# Substitutions in a minibinder designed against a bacterial CheW-like domain-containing protein

The target was a bacterial CheW-like domain-containing protein.

Target sequence: MPDFPTGPGKKILDQVRRTQQDQLASETIDSPLQQYLSFLLNEDWYGLSVYHLVEVLPPPKITRVPSVPDHILGVINLRGEVLSTIDLKRFFGLPQGESTEDQAIVVVEHAGVRTGLLVDDIGDLVDLAPEDLSEEPLLAGTSQRVFFEGAAPWGEGFLTIIRPEGIFQAEGMYSYQG

Starting binder sequence: DARYRRKLPLMLALVKEVYGGSMKAFLRDMRAELGPDATDEDLFREIRIDEDLEAAREYFRRLAAKR

Predicted starting complex, target first:
């Protein structure tokens, strides 16, 4: 390869060298790790990529709106922006449990639209390679691929990764802007 | 908008480095110090994580050590 004497070419070359050094340090991994935020729905762990994460809030006072599906809790006001909120357990058809003080709202964004996701508890930041996710459905059916990327072993069980794009596509007509 | 996306990676790095990745423990300490309704804006205003990350790390290391 020809050498780059100065300017933008040098910056690109330096960036290539750094990438090669990082790959040598991670010889057992073909893909870069991605970071996920884990959270509980009932007794099962779920996660989503921090790429979509905006903020984690304690559950604020949610303003109920009429004539929406049961999984739409209502709206919240986040610094002047009105966001819809979704009960993920209702959205996925999971059993309902009692509310606890560990509940949180995970604010996510896709394509400039934000929504809040009610979860039962917040967990950890988890690093996974994409190839560590099993795409075998936890439940049968094509709809599972719309909402889930897969699952990986984690702790004594599994971490099921949500595909937020599926949630936003299903909720597109109910989104609110602040 | 863009300000929250730019500041989030700094907060996640702090969670990883000081709390071993426990977002729950970090949020608990933050809210104990800044109030139960504290937000990312309060965190950046009061602790100035975006201005001096190492000072913020030291601050939260002291909080974590109290537990």
């Amino acid at each position: 390869m020809p050498d780059f004497p100065t300017g933008p070419g040098k910056k690109i070359l330096d960036q290539v060298r750094r990438t090669q050094q990082d790959q040598l340090a991670s010889e057992t991994i073909d893909s870069p790790l991605q970071q996920y935020l884990s959270f509980l729905l009932n007794e099962d762990w779920y996660g989503l990529s921090v790429y979509h994460l905006v903020e984690v809030l304690p559950p604020p006072k949610i303003t109920r709106v009429p004539s929406v599906p049961d999984h739409i809790l209502g709206v919240i006001n986040l610094r002047g922006e009105v966001l819809s909120t979704i009960d993920l357990k209702r959205f996925f058809g999971l059993p309902q449990g009692e509310s606890t003080e560990d509940q949180a709202i995970v604010v996510v964004e896709h394509a400039g639209v934000r929504t809040g996701l009610l979860v039962d508890d917040i967990g950890d930041l988890v690093d996974l390679a994409p190839e560590d996710l099993s795409e075998e459905p936890l439940l049968a059916g094509t709809s599972q691929r719309v909402f889930f990327e897969g699952a990986a072993p984690w702790g004594e069980g599994f971490l099921t990764i949500i595909r937020p794009e599926g949630i936003f596509q299903a909720e597109g007509m109910y989104s609110y802007q602040g | 908008d863009a300000r929250y996306r730019r500041k989030l990676p700094l907060m996640l790095a702090l969670v990883k480095e000081v709390y071993g990745g426990s977002m729950k423990a970090f949020l608990r300490d933050m809210r104990a110090e800044l109030g139960p309704d504290a937000t990312d804006e309060d965190l950046f205003r009061e602790i100035r994580i975006d201005e001096d990350l190492e000072a913020a790390r030291e601050y939260f290391r002291r909080l974590a050590a109290k537990r």

All structures and binding effects described here were computed rather than measured.

## Round 1: L53I

Applied to the starting sequence, L53I was predicted to disfavor binding. Neither leucine nor isoleucine at this site in binder helix 4 touched the target consistently. Elsewhere, binder K24 lost its backbone hydrogen bond to target G123, so any effect was presumably indirect.

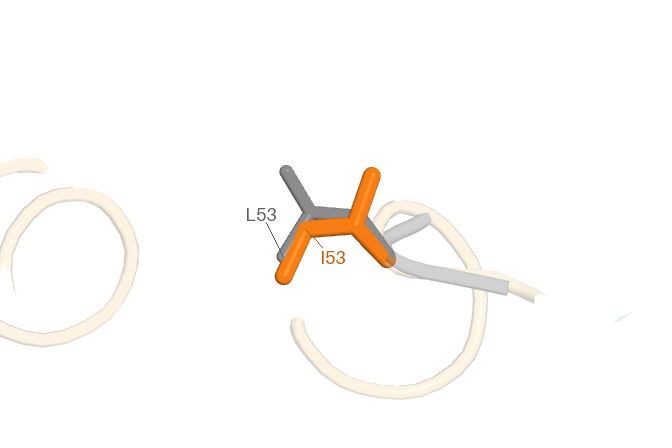
L53I, with the old binder laid onto the new pose, the old side chain gray and the new one orange; target residues, blue in close-ups, are too distant to appear. Each close-up shows one of several predicted models, with close polar atoms joined by dashes; the text follows the consensus of the predictions, so the two can differ.

## Round 2: S22D

Relative to the unchanged parent sequence, S22D seemed in the model to strongly disfavor complex formation. S22, in the loop between binder helices 1 and 2, had only grazed target G123 and D124, and the variant could not be placed reliably. A carboxylate so near D124 may have been repelled.

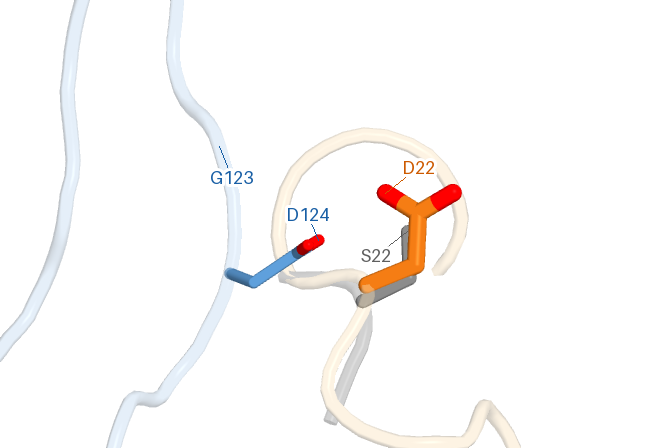
S22D beside target G123 and D124, with the variant laid onto the earlier design's pose.

## Round 3: G21L

For G21L, predicted binding was greatly weakened relative to the parent sequence. Binder G21, in the same loop, had formed a main-chain hydrogen bond with target strand residue L125; with leucine, no dependable binding mode emerged. Glycine adopts backbone angles unfavorable to other residues, which this close approach may have required.

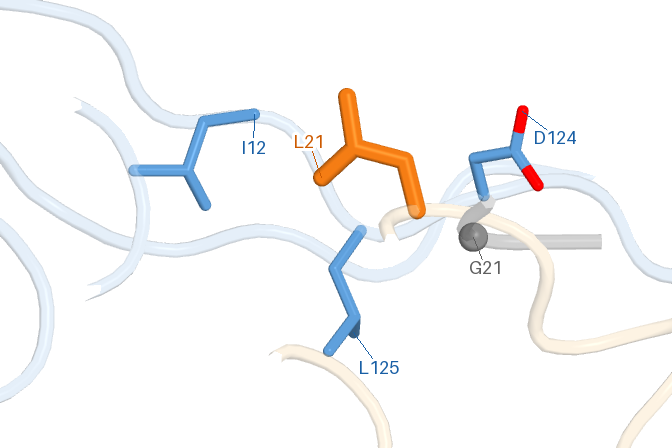
G21L near target I12, D124 and L125.

## Round 4: K16N

Applied to the parent sequence, K16N strongly disfavored binding in the prediction. K16, in binder helix 1, had formed a salt bridge with target D127, and the variant's position on the target was uncertain. Shorter and neutral, asparagine probably could not reproduce the fit and charge pairing of lysine.

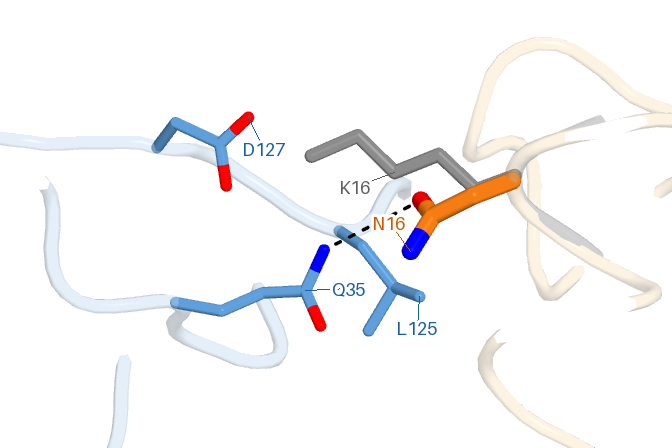
K16N with target Q35, L125 and D127.

## Round 5: D40E

Relative to the parent sequence, D40E was expected to favor complex formation. D40, in binder helix 3, had rested against target E55 and hydrogen-bonded to it through the binder backbone. Glutamate remained against E55, still opposing its negative charge, but bonded instead to the backbone of target V56. Binder M23 also shifted from target I122 to L125. The extra methylene may have given better reach along the target strand. D40E was carried forward.

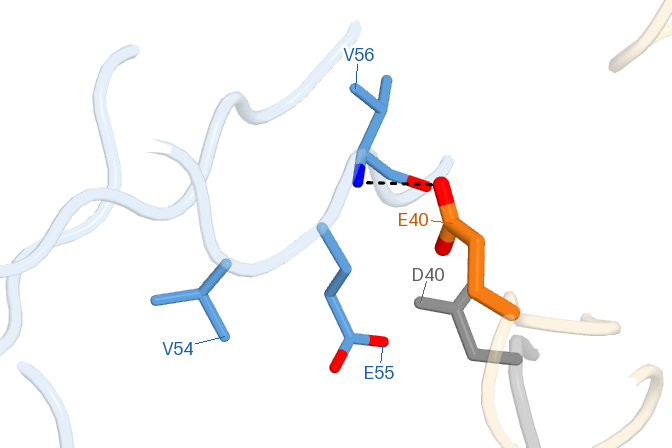
D40E alongside target V54, E55 and V56.

## Round 6: L53I

With L53I now added to the parent sequence carrying E40, predicted binding was essentially unchanged. Again, neither side chain engaged the target steadily. The earlier penalty may therefore have depended on the background or on variation between predictions. Leucine was retained.

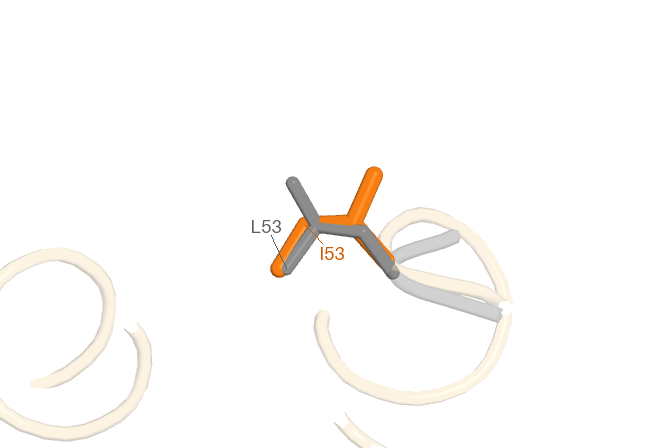
L53I, with no target residue near enough to be drawn.

## Round 7: K16E

Applied to the parent sequence, K16E was computed to disfavor binding severely. In this background, binder K16 both lay against target L125 and paired with D127. Glutamate kept the L125 contact and hydrogen-bonded to target Q35, but placed a negative charge beside D127. Binder E41 gained a salt bridge with target R79, while binder K24 lost its backbone bond to G123. Exchanging attraction for repulsion at D127 probably contributed to the loss.

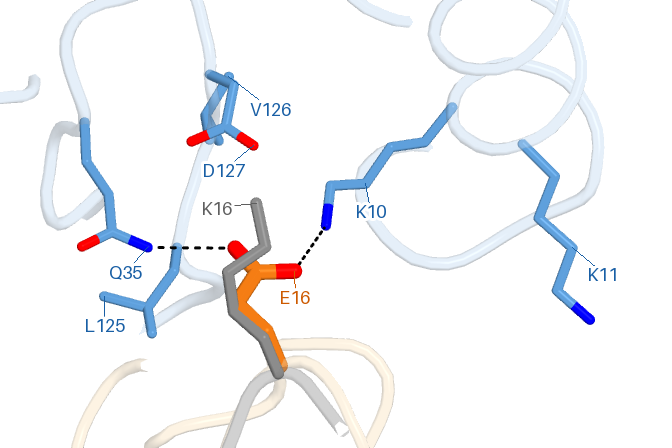
K16E among target K10, K11, Q35, L125, V126 and D127.

## Round 8: K16M

Relative to the parent sequence, K16M appeared in the model to make complex formation much less favorable, and no trustworthy arrangement was found. Methionine resembles the aliphatic stem of lysine but cannot form its salt bridge with target D127. A flexible, nonpolar chain alone was apparently insufficient.

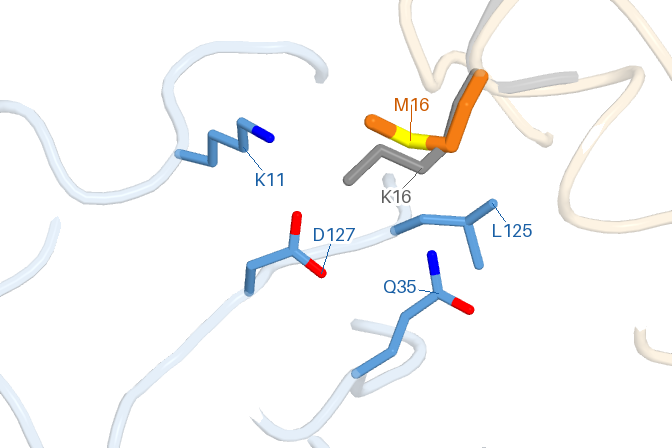
K16M near target K11, Q35, L125 and D127, with the variant laid onto the earlier design's pose.

## Round 9: R31G

For R31G, predicted binding was far weaker than for the parent sequence. R31, in binder helix 2, had hydrogen-bonded to the backbone of target V56 and leaned against P58. The variant could not be docked with confidence. Glycine removed the side chain responsible for these interactions and may also have destabilized the helix.

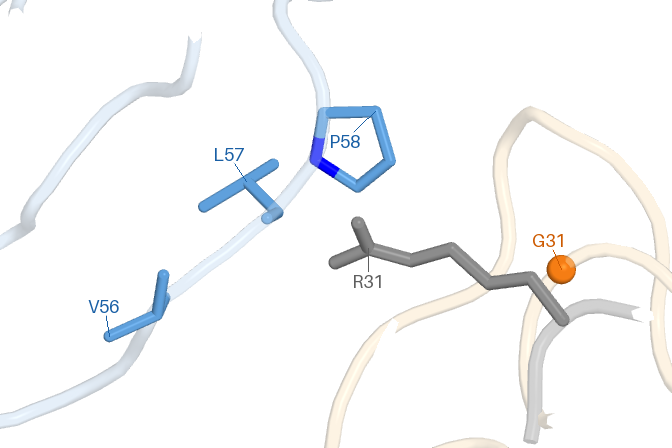
R31G opposite target V56, L57 and P58.

## Round 10: K16R

Applied to the parent sequence, K16R was predicted to disfavor binding strongly. Arginine preserved the salt bridge with target D127 but lost lysine's contact with L125, and binder M23 moved from L125 back to I122. Positive charge alone was therefore not enough. Together, the substitutions at position 16 suggested that the site needed both the charge and the slender shape of lysine.

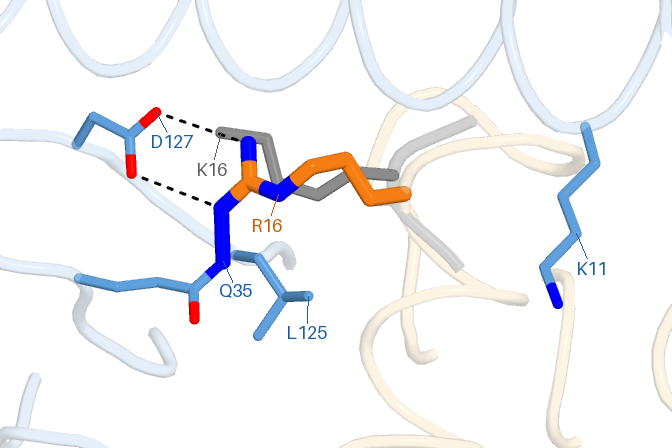
K16R with target K11, Q35, L125 and D127.

## Round 11: P9Q

Relative to the parent sequence, P9Q seemed to favor complex formation in the prediction. Neither residue at this site in binder helix 1 made a lasting target contact, but nearby R5 gained a hydrogen bond to the backbone of target Y51. Proline lacks the amide hydrogen needed for regular helical bonding, so its removal may have steadied the helix and positioned R5 better. P9Q joined D40E in the parent sequence.

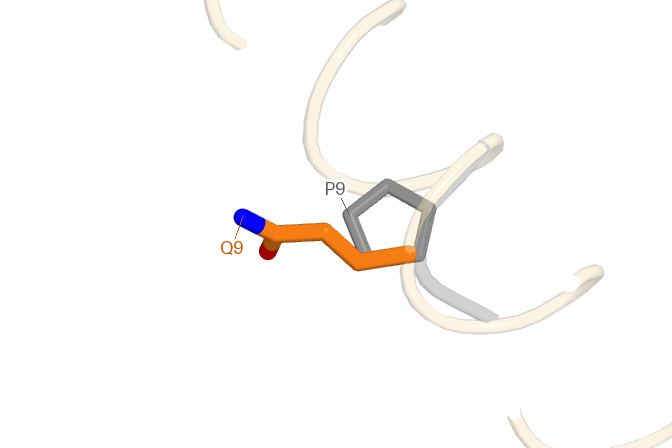
P9Q, with no target residue within drawing distance.

## Round 12: R5F

For R5F, computed binding fell sharply relative to the parent sequence. R5, in binder helix 1, had hydrogen-bonded to the backbone of target V50, Y51 and L53. A phenyl ring has no donors to offer these carbonyls, which plausibly explains why the variant had no well-defined placement.

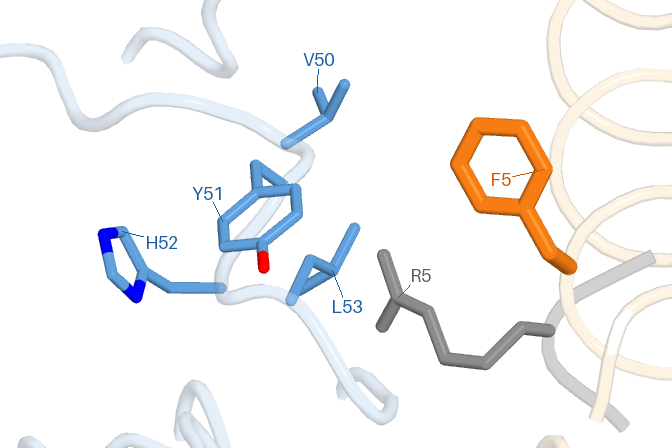
R5F by target V50, Y51, H52 and L53, with the variant laid onto the earlier design's pose.

## Round 13: L12A

Applied to the parent sequence, L12A disfavored predicted binding. L12, in binder helix 1, had nestled against target V50 and L125, whereas alanine only brushed Q35 and L125. Binder R5 also lost its bond to target Y51, and binder L8 its contact with target L53. The smaller side chain probably left a hydrophobic patch underfilled and loosened the helix's seating.

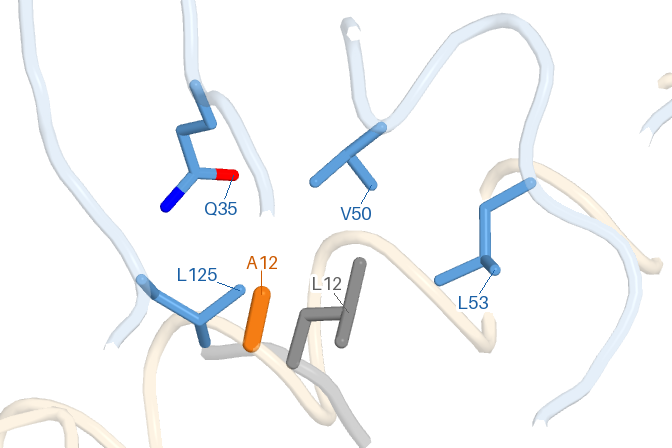
L12A facing target Q35, V50, L53 and L125.

## Round 14: T39S

Relative to the parent sequence, T39S was expected to leave complex formation largely unaffected. T39, in the binder loop before helix 3, had touched target L57. Serine instead lay against target E55 and hydrogen-bonded to it, perhaps offsetting the lost nonpolar contact. Threonine was kept.

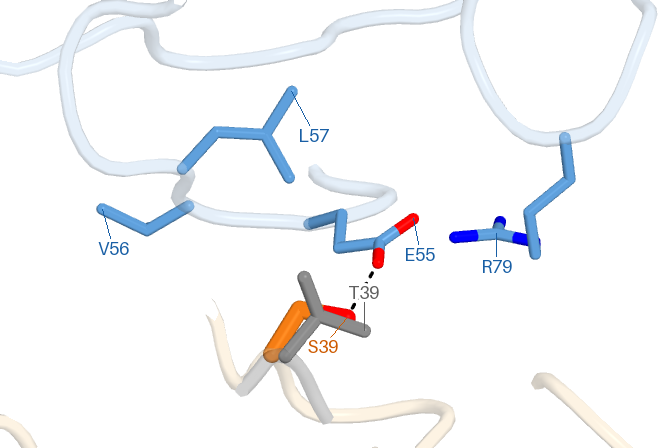
T39S near target E55, V56, L57 and R79.

## Round 15: E41D

For E41D, modelled binding was about the same as for the parent sequence. Both acids at this site in binder helix 3 contacted target R79 and formed a salt bridge with it, and binder T39 gained contact with target E55. The flexible arginine could presumably accommodate either length. The substitution was not adopted.

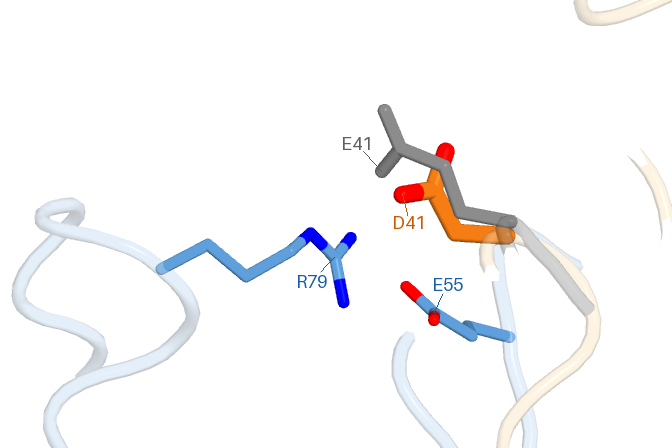
E41D with target E55 and R79.

## Round 16: E40F

Applied to the parent sequence, E40F was predicted to favor binding. Binder E40 had bonded to the backbone of target V56 but sat against the like charge of E55. Phenylalanine spread across target V54, E55 and V56, with its own backbone hydrogen-bonding to E55. Binder T39 gained contact with E55, while binder L8 lost contact with V54. Relief of repulsion and broader nonpolar coverage probably both helped, and E40F was retained.

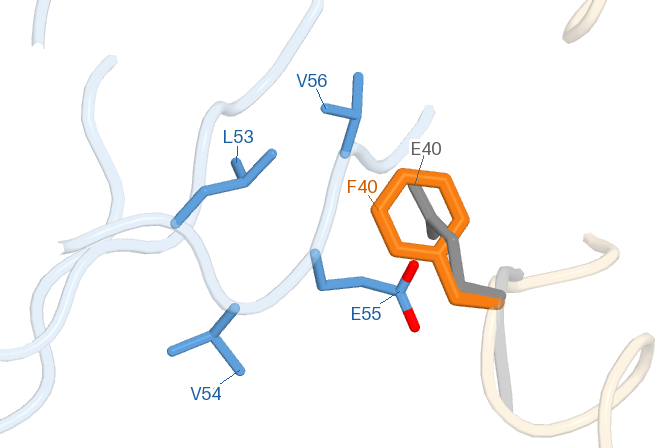
E40F against target L53, V54, E55 and V56, with the old binder laid onto the new pose.

## The resulting design and the target's preferences

The best design differed from the start by P9Q/D40F. It was predicted to bind far better, with a confidently modelled interface.

Final binder sequence: DARYRRKLQLMLALVKEVYGGSMKAFLRDMRAELGPDATFEDLFREIRIDEDLEAAREYFRRLAAKR

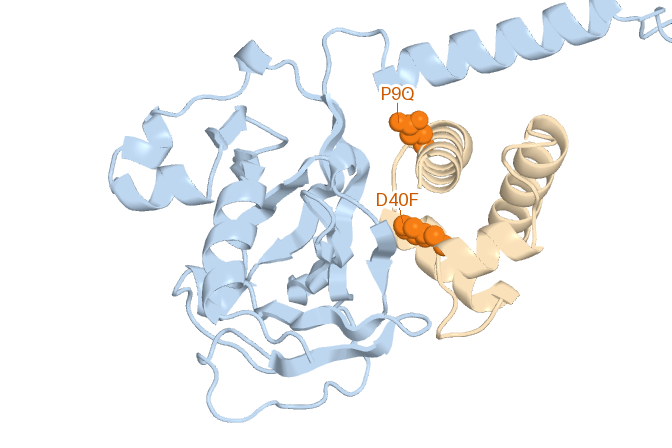
The whole final complex, with the target pale blue, the binder pale orange and side chains that differ from the start as orange spheres.

Along binder helix 1, the predictions favored arginine at position 5 to bond with the target backbone at V50, Y51 and L53, and a sizeable hydrophobic residue at 12 to cover V50 and L125. At 16 they favored lysine specifically, lying against target L125 and pairing with D127. Glutamine was preferred to proline at 9.

In the following loop and helix 2, they favored G21 and S22 beside target residues 123 to 125, and R31 reaching target V56 and P58. Binder M23 against target L37 and L125, and binder K24 paired with target D102 and D121, also supported the modelled interface, although neither was varied.

Around helix 3, the predictions favored an aromatic ring over an acid at binder position 40, covering target V54 to V56. They tolerated either small hydroxyl residue at 39 and either acid at 41, opposite target R79. They weighed against placing acids beside target D124, E55 or D127, adding bulk at binder position 21, shrinking 12 or 31, and removing the hydrogen-bond donors at 5.